User: How does this antibody Fv sit on its target, a polymerase nucleotidyl transferase domain-containing protein from Kytococcus?
Target: MLHTTPGRALARHRSELIALLARHGMTNPRVFGSVARREDVPGSDLDVLVDVTPQIDLLDLIDAAEEAEALLEVPVELVASRALRPGHEILRTAVAL
Starting design: VH: QVQLQQSDAELVKPGASVKISCKASGYTFTNYLMHWVKQKPEQGLEWIGYILVSYGLTKYNEKFKGKATLTADKSSSTAYMQLNSLTSEDSAVYFCKMNALSYWGQGTTLTVSS VL: DIVMTQSQKFMSTSLGNRVSVTCKASQNIGSSLAWFQQKPGQSPKTLIYSASYRYSGVPDRFTGSGSGTDFTLTINNVQSEDLAEYFCQQYNSPPYTFGGGTKLEIK

Co-folded model of the target and the binder:
């Protein structure tokens, strides 16, 4: 965790992360926050925005985030796009994986 | 329905090794972490580690490195924890659990007695 | 390691009362805190996750509150089936650590 940035961890494990999220019904993953701005440092979170079906709840997001952290060895936050108001800055500025 | 079925109680001698199993059903075994937790009445609950089943990636609590080894068999949907060089301090109930927040196995009592 | 402290090891109450179980983290864990119930002879089961969200099937008389370092599980209208030990656990960062537990006795 303290030895790599989230951006580098993502680059190394991109396809695996996409597959992991898809197995949880989470699609269209995009990054926001420090990774999207290329300002991430060791210890930063990887912030990921996903689209989910209506049956996916907060516990599912927590589970997937824990698994993503295990894969990437950096902290991961998952946010469902439907949890954000239309026009939210994250929705407009997130960068596709 | 999710179920984690653990192997039966074990009575073993000091210095031996034991392998505790945790058979998963009711969910896709390869999609999740499997955690292991130790419980002693006076010392409470201790997290041992996890295995990310799909990739075989493990993480251990430093206290259990060298003591515990976590593996999984995808074909039988079974996770394993091997405990080595057993002492009386290893006598406890051991649980498997799916991810950090979800289902627990029924527990496996390990007694290490001379 | 993040130390989770439950300062009350034993609590005794009567049916219908309100009881609060506290848990303190040695550093900020945000809301990455779960509460578990363990009845005698059984496995733990999840009551609360993300500090305040009830797990499926948990009665609404169980509520969680707090964030950062100070967390509370409140049991309103205590019932006889609430005889159990209650543990907090942080899942913010490995090693994932548990509080020492609080045993609730009902008279």

Expert: Structures and binding outcomes here are in silico predictions, not measurements. Each chain is numbered sequentially; binder residues carry HC (heavy chain) or LC (light chain), and unlabelled residues are the target's.

The Fv lies along a helical surface. LC tyrosines and HC Leu101 cover hydrophobic Leu58, Leu59 and Ile62. HC His35, HC Asn99 and the HC Ala100 backbone hydrogen-bond to acidic Asp63, Glu66 and Glu67. CDR-H2 covers Ala70 and Leu71, while CDR-H1 reaches Arg23 and His24. Each candidate is compared with the parent, the best design so far.

User: Is predicted binding worse or better with HC Y32F/L33T and LC Y53F/Y91D?

Expert: Far worse, with no reliable pose. In the parent, HC Tyr32 meets His24, HC Leu33 meets Glu66 and Glu67, and the two LC tyrosines cover Leu58 and Ile62. Burying LC Asp91 against hydrophobic Ile62 could be costly, but no mutation is isolated.

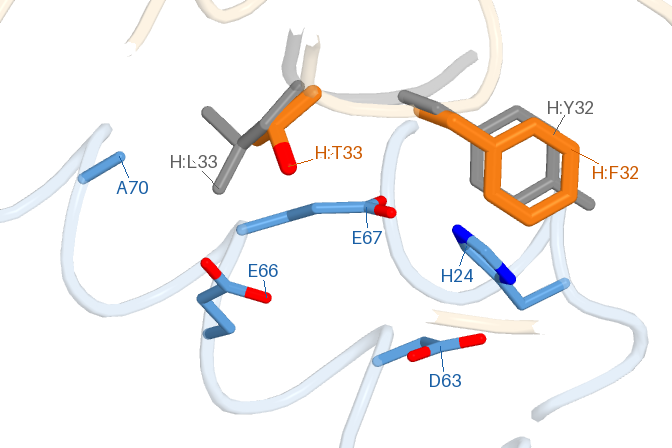
HC L33T/Y32F overlaid on the parent's pose near His24, Glu66 and Glu67, with old side chains gray, new ones orange and target residues blue. These views use one predicted model apiece and draw its polar contacts as dashes; some don't hold up in repeat predictions, and the text doesn't count them.

User: How's modelled binding affected by HC Y32W/Y50W/L52T/N99P?

Expert: Very negatively; no dependable pose emerges. Proline cannot reproduce the hydrogen bonds from HC Asn99 in CDR-H3 to Asp63 and Glu67. Tryptophans may also crowd His24 and Ala70, while HC Thr52 offers Leu71 less hydrophobic surface.

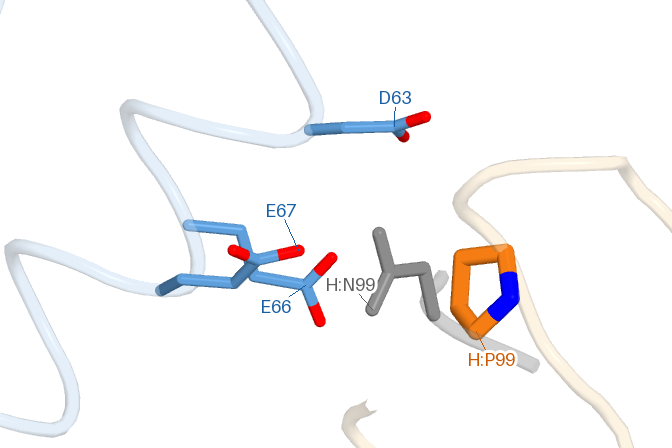
HC N99P overlaid on the parent's pose beside Asp63, Glu66 and Glu67.

User: Is HC L101V predicted to be better, worse or the same as the parent?

Expert: About the same, so the parent stays. HC Leu101 rests against Leu59 and Ile62, whereas the shorter valine only grazes Leu59 and Asp63. That packing seems dispensable.

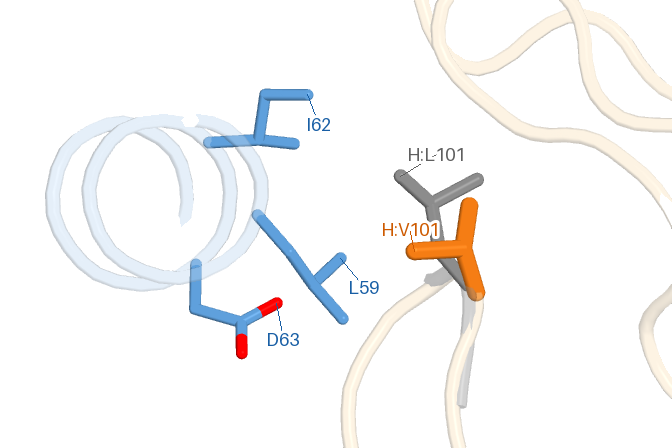
HC L101V with Leu59, Ile62 and Asp63.

User: In what direction, if any, would HC Y55A move predicted binding?

Expert: It stays essentially put, and the parent stands. Alanine loses this CDR-H2 tyrosine's contacts with Glu16 and Leu71, suggesting the ring contributes little.

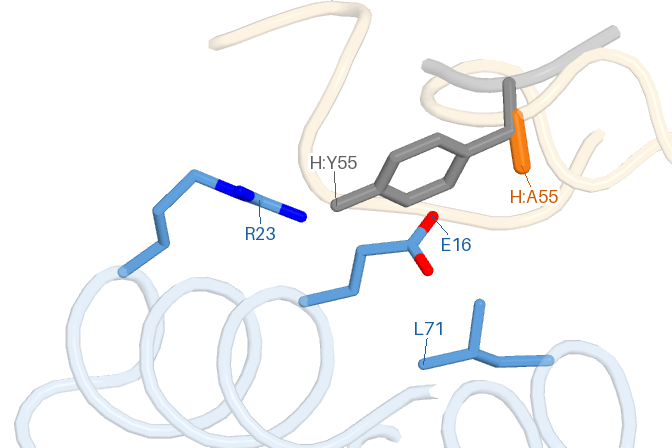
HC Y55A near Glu16, Arg23 and Leu71.

User: Before I order HC L57I/L101V with LC P94Y, is it expected to hurt binding?

Expert: No, it's predicted to help, and becomes the parent. HC Ile57 keeps the Leu71 contact, and HC Val101 just brushes Leu59. In CDR-L3, LC Tyr94 reaches lightly to Glu66 and Glu69, where proline made no lasting contact, and LC Tyr96 gains a hydrogen bond to Glu66. That may explain the gain, though the mutations come together.

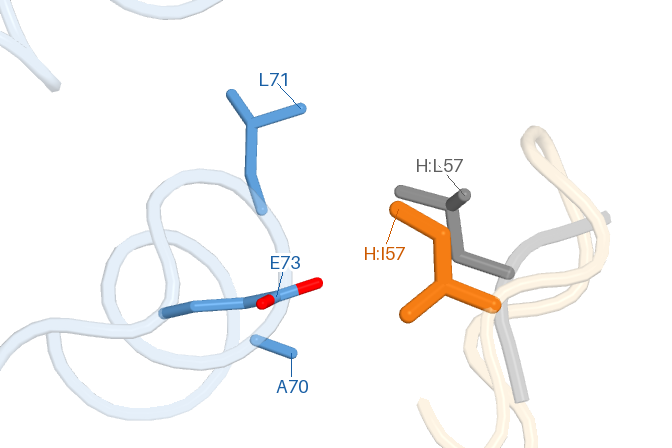
HC L57I beside Ala70 and Leu71.

User: If LC S50R/Y53E/Y94P were adopted, would it be worth keeping?

Expert: No, predicted binding declines. LC Arg50 presses more closely on Leu58 and Ile62 than serine did, and LC Glu53 still meets Leu58, but both put charge against hydrophobic side chains. With LC Pro94 back, the LC Tyr96 bond to Glu66 also disappears. Either effect could matter.

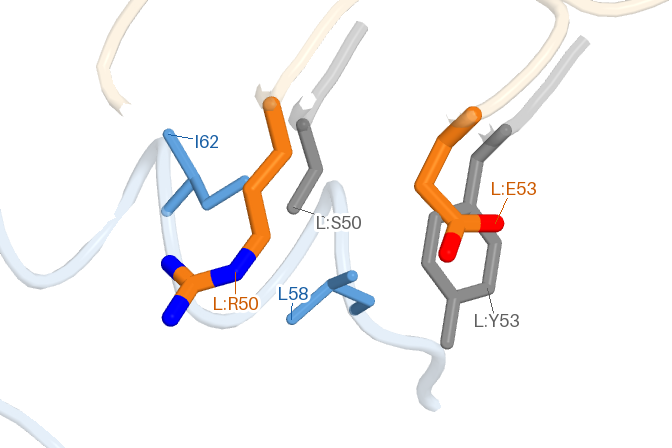
LC S50R/Y53E beside Leu58 and Ile62.

User: Is modelled binding worse or better with HC N99D/V101D and LC Y91L?

Expert: Much worse, without a credible pose. HC Asn99 hydrogen-bonds to Asp63 and Glu67, which would probably repel aspartate. HC Asp101 adds another negative charge near Leu59, and LC Leu91 replaces a ring lightly touching Ile62.

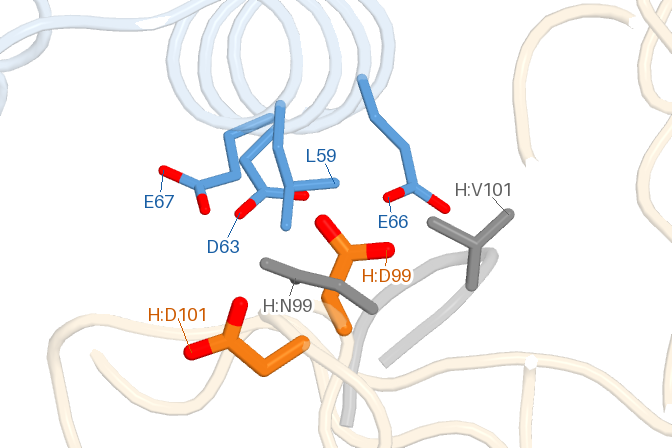
HC N99D/V101D overlaid on the parent's pose near Leu59, Asp63 and Glu67.

User: How's predicted binding affected by HC N31Q/Y50F/I57V and LC Y49V?

Expert: It falls sharply. The framework residue LC Tyr49 spans Leu58, Leu59 and Ile62; valine reaches only Ile62. HC Gln31 touches Arg23 without the former hydrogen bond, HC Val57 leaves Leu71, and LC Tyr96 loses its Glu66 bond. HC Phe50 keeps the Ala70 contact. The losses may add up.

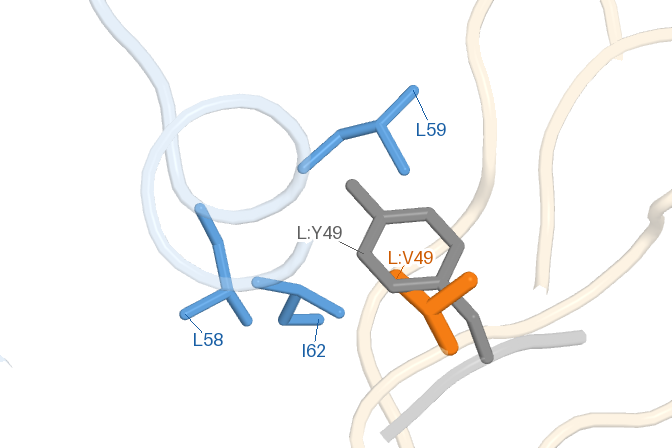
LC Y49V facing Leu58, Leu59 and Ile62.

User: Does HC L33F/I57L/V101F come out better, worse or the same?

Expert: Far worse in the prediction, with no settled pose. HC Leu57 restores the starting residue near Leu71, so suspicion falls on the rings replacing HC Leu33, against Glu66, and HC Val101, near Leu59. Either might be too bulky.

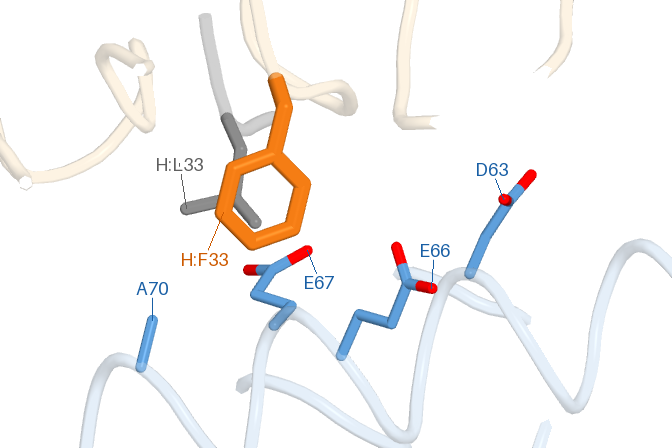
HC L33F near Glu66, Glu67 and Ala70.

User: Which way would HC L33V with LC Y49F/Y53L/Y94F move computed binding?

Expert: Steeply downward, and the pose is uncertain. Valine shortens the side chain against Glu66. The LC mutations remove two hydroxyls and a tyrosine ring from residues facing the Leu58 patch and Glu69. Their separate effects are unknown.

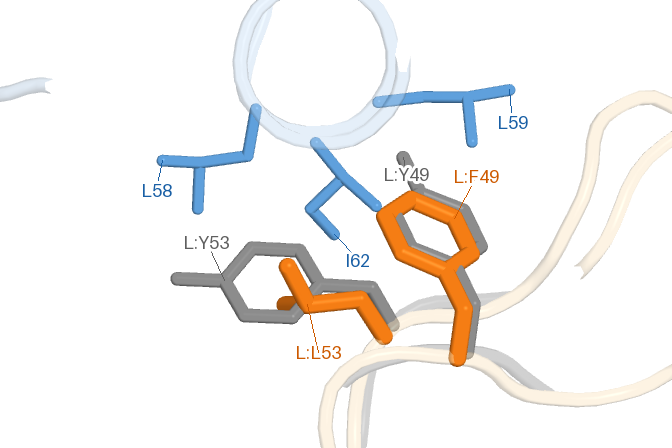
LC Y49F/Y53L near Leu58, Leu59 and Ile62.

User: Before HC L33F alone goes on the order sheet, does it hurt?

Expert: Yes, predicted binding suffers badly. Leucine in this CDR-H1 position contacts Glu66; phenylalanine also reaches Glu67 and Ala70. However, HC His35 loses its hydrogen bond to Glu66, and HC Tyr50 and HC Leu52 come off Ala70. The ring apparently gains contacts by displacing its neighbours.

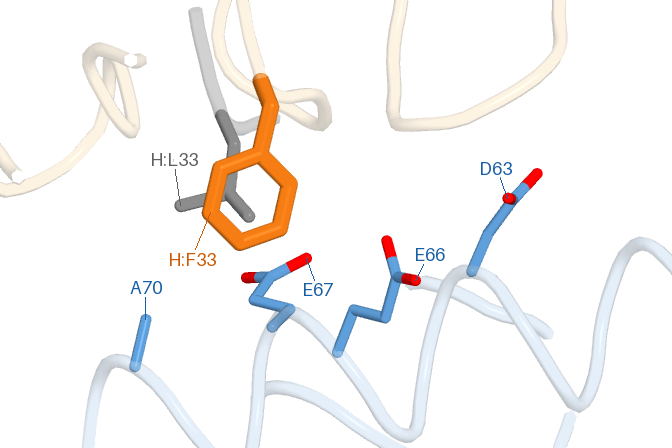
HC L33F with Glu66, Glu67 and Ala70.

User: Would HC S102R be worth keeping?

Expert: Yes, predicted binding improves, making this the parent. Serine in CDR-H3 only skims Leu59 and Asp63. Arginine lies against Leu59 and forms salt bridges with Asp60 and Asp63. A long side chain with a positive tip suits this hydrophobic and acidic boundary, apparently outweighing the loss of the LC Tyr96 bond to Glu66.

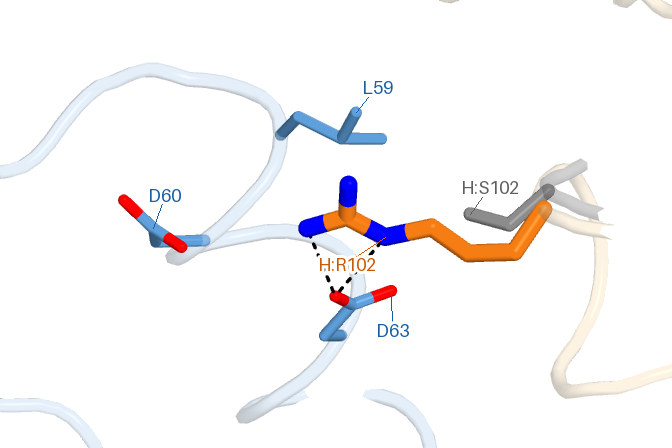
HC S102R with Leu59, Asp60 and Asp63.

User: Is predicted binding worse or better with HC V53A/Y55A/N99G and LC Y55R?

Expert: Better, and this candidate becomes the parent. HC Gly99 gives up hydrogen bonds to Asp63 and Glu67, neither new alanine holds a target contact, and LC Arg55 keeps tyrosine's contact with Leu59. HC Tyr32 now meets Asp63, HC Asn31 gains a backbone hydrogen bond with His24, and HC Leu52 shifts from Ala70 and Leu71 to Glu67. Smaller side chains may allow better seating, and arginine may suit the acidic surroundings, but neither explanation is isolated.

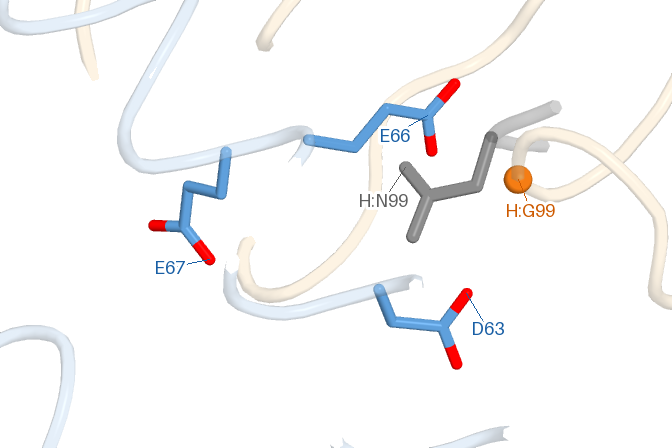
HC N99G near Asp63, Glu66 and Glu67.

User: How's modelled binding affected by HC L33M and LC S50H/Y94F/Y96A?

Expert: Negatively. LC Tyr96 bonds to Glu66 again in this parent, and alanine cannot. The HC Ala100 backbone bond moves from Glu66 to Asp63, and HC Asn31 loses its Arg23 bond. HC Met33 adds Glu67, LC His50 settles on Leu58, and LC Phe94 shifts from Glu69 to Glu66, but this packing apparently cannot compensate.

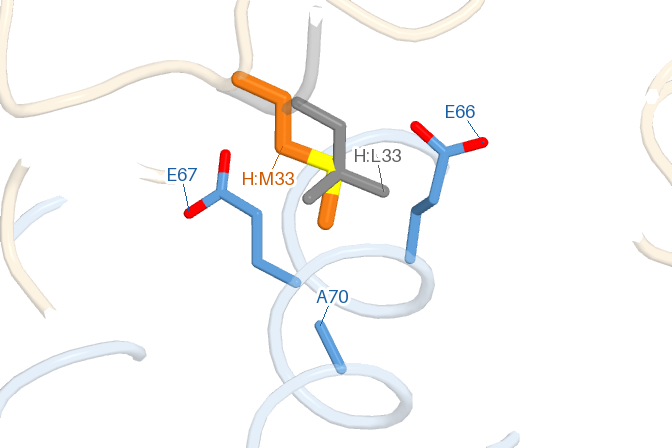
HC L33M beside Glu66, Glu67 and Ala70.

User: Is HC G99F/R102I with LC Y94K/Y96R better, worse or the same?

Expert: Predicted binding is far worse, with no trustworthy pose. Isoleucine cannot form the salt bridges of HC Arg102, and HC Phe99 may crowd Asp63 and Glu66. Replacing the LC tyrosines at Glu69 and Glu66 with positive residues doesn't rescue the combination.

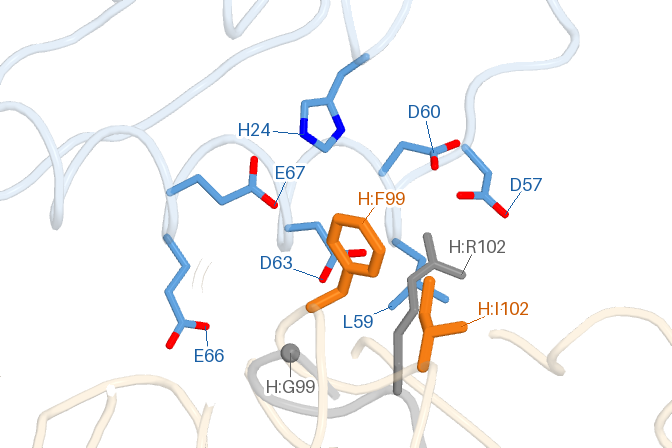
HC R102I/G99F near Asp60, Asp63 and Glu66.

User: In what direction would HC Y32N/H35N/L52D move predicted binding?

Expert: Strongly downward. HC Asp52 puts a negative charge beside Glu67, where leucine packed, so repulsion is a likely contributor. HC Asn32 has only a slight hold on Asp63, and HC Asn35 keeps the Glu66 hydrogen bond but loses histidine's packing.

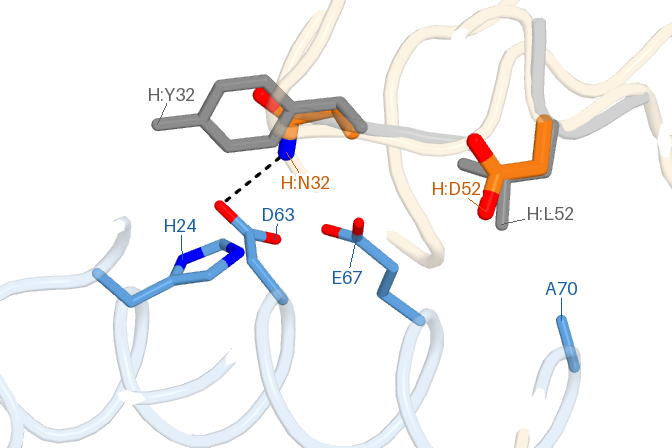
HC Y32N/L52D near Asp63 and Glu67.

User: Before I order HC T30R/A100G with LC Y94P, does it hurt?

Expert: Yes, modelled binding suffers greatly. HC Arg30 loses threonine's faint contacts with Arg23 and Glu67, and LC Pro94 only grazes Glu69. HC Gly100 keeps the backbone bond to Glu66, though it may loosen the loop. The LC Tyr96 bond to Glu66 and the HC Asn31 bond to His24 both vanish.

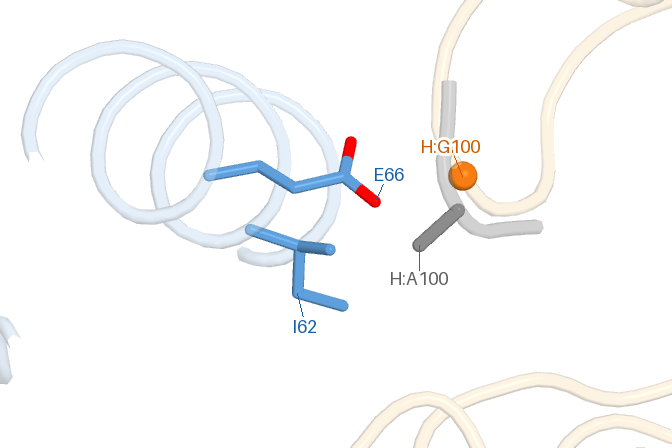
HC A100G beside Ile62 and Glu66.

User: Would HC G99N/R102S with LC Y94P be worth adopting?

Expert: No, predicted binding drops heavily. All three restore starting residues. HC Asn99 regains a hydrogen bond to Asp63, but HC Ser102 forfeits both salt bridges. LC Pro94 leaves Glu69, and LC Tyr96 again loses its Glu66 bond.

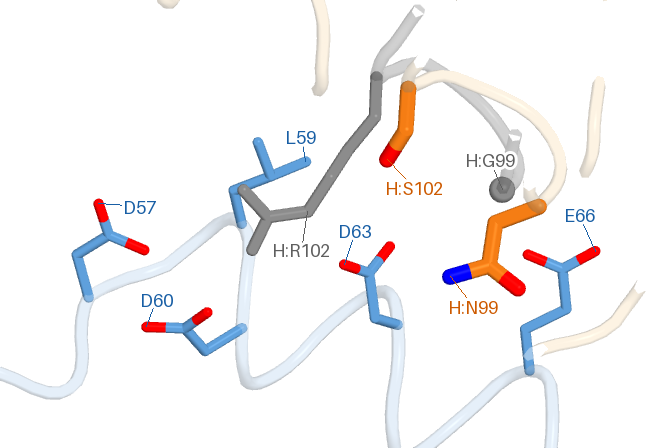
HC R102S/G99N near Asp60, Asp63 and Glu66.

User: Which design is best overall, and what does this target want?

Expert: The best carries HC V53A/Y55A/L57I/N99G/L101V/S102R and LC Y55R/P94Y. It is predicted to bind far better than the start, with a confidently modelled interface.
Final design: VH: QVQLQQSDAELVKPGASVKISCKASGYTFTNYLMHWVKQKPEQGLEWIGYILASAGITKYNEKFKGKATLTADKSSSTAYMQLNSLTSEDSAVYFCKMGAVRYWGQGTTLTVSS VL: DIVMTQSQKFMSTSLGNRVSVTCKASQNIGSSLAWFQQKPGQSPKTLIYSASYRRSGVPDRFTGSGSGTDFTLTINNVQSEDLAEYFCQQYNSYPYTFGGGTKLEIK

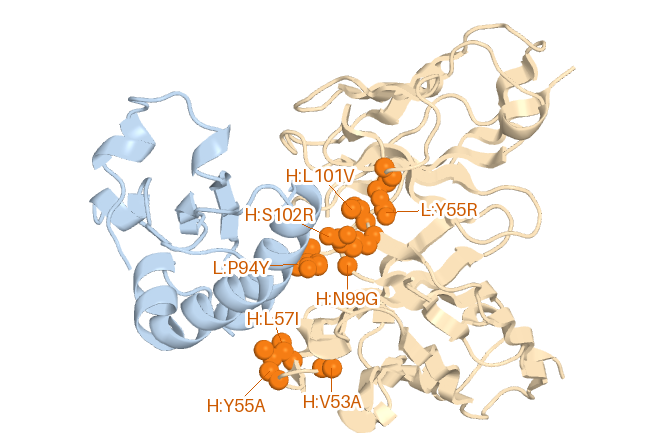
The final complex, target pale blue and binder pale orange, with side chains that differ from the start as orange spheres.

The predictions favor HC Arg102 lying across Leu59 and pairing with Asp60 and Asp63, the only gain isolated by a single mutation. They favor hydrogen-bond donors around Glu66, namely HC His35, the HC Ala100 backbone and LC Tyr96, with HC Leu33 alongside and LC Tyr94 against Glu69.

The best design also keeps LC Tyr49, LC Tyr53 and LC Tyr91 over the Leu58, Leu59 and Ile62 patch, and HC Asn31 bonded to Arg23 and His24. Smaller side chains are tolerated at HC 55 and HC 101, and glycine at HC 99 works in combination.

Avoid phenylalanine at HC 33. On weaker evidence, from combined mutations, also avoid negative charge facing the acidic helix, shrinking LC Tyr49 and returning LC 94 to proline.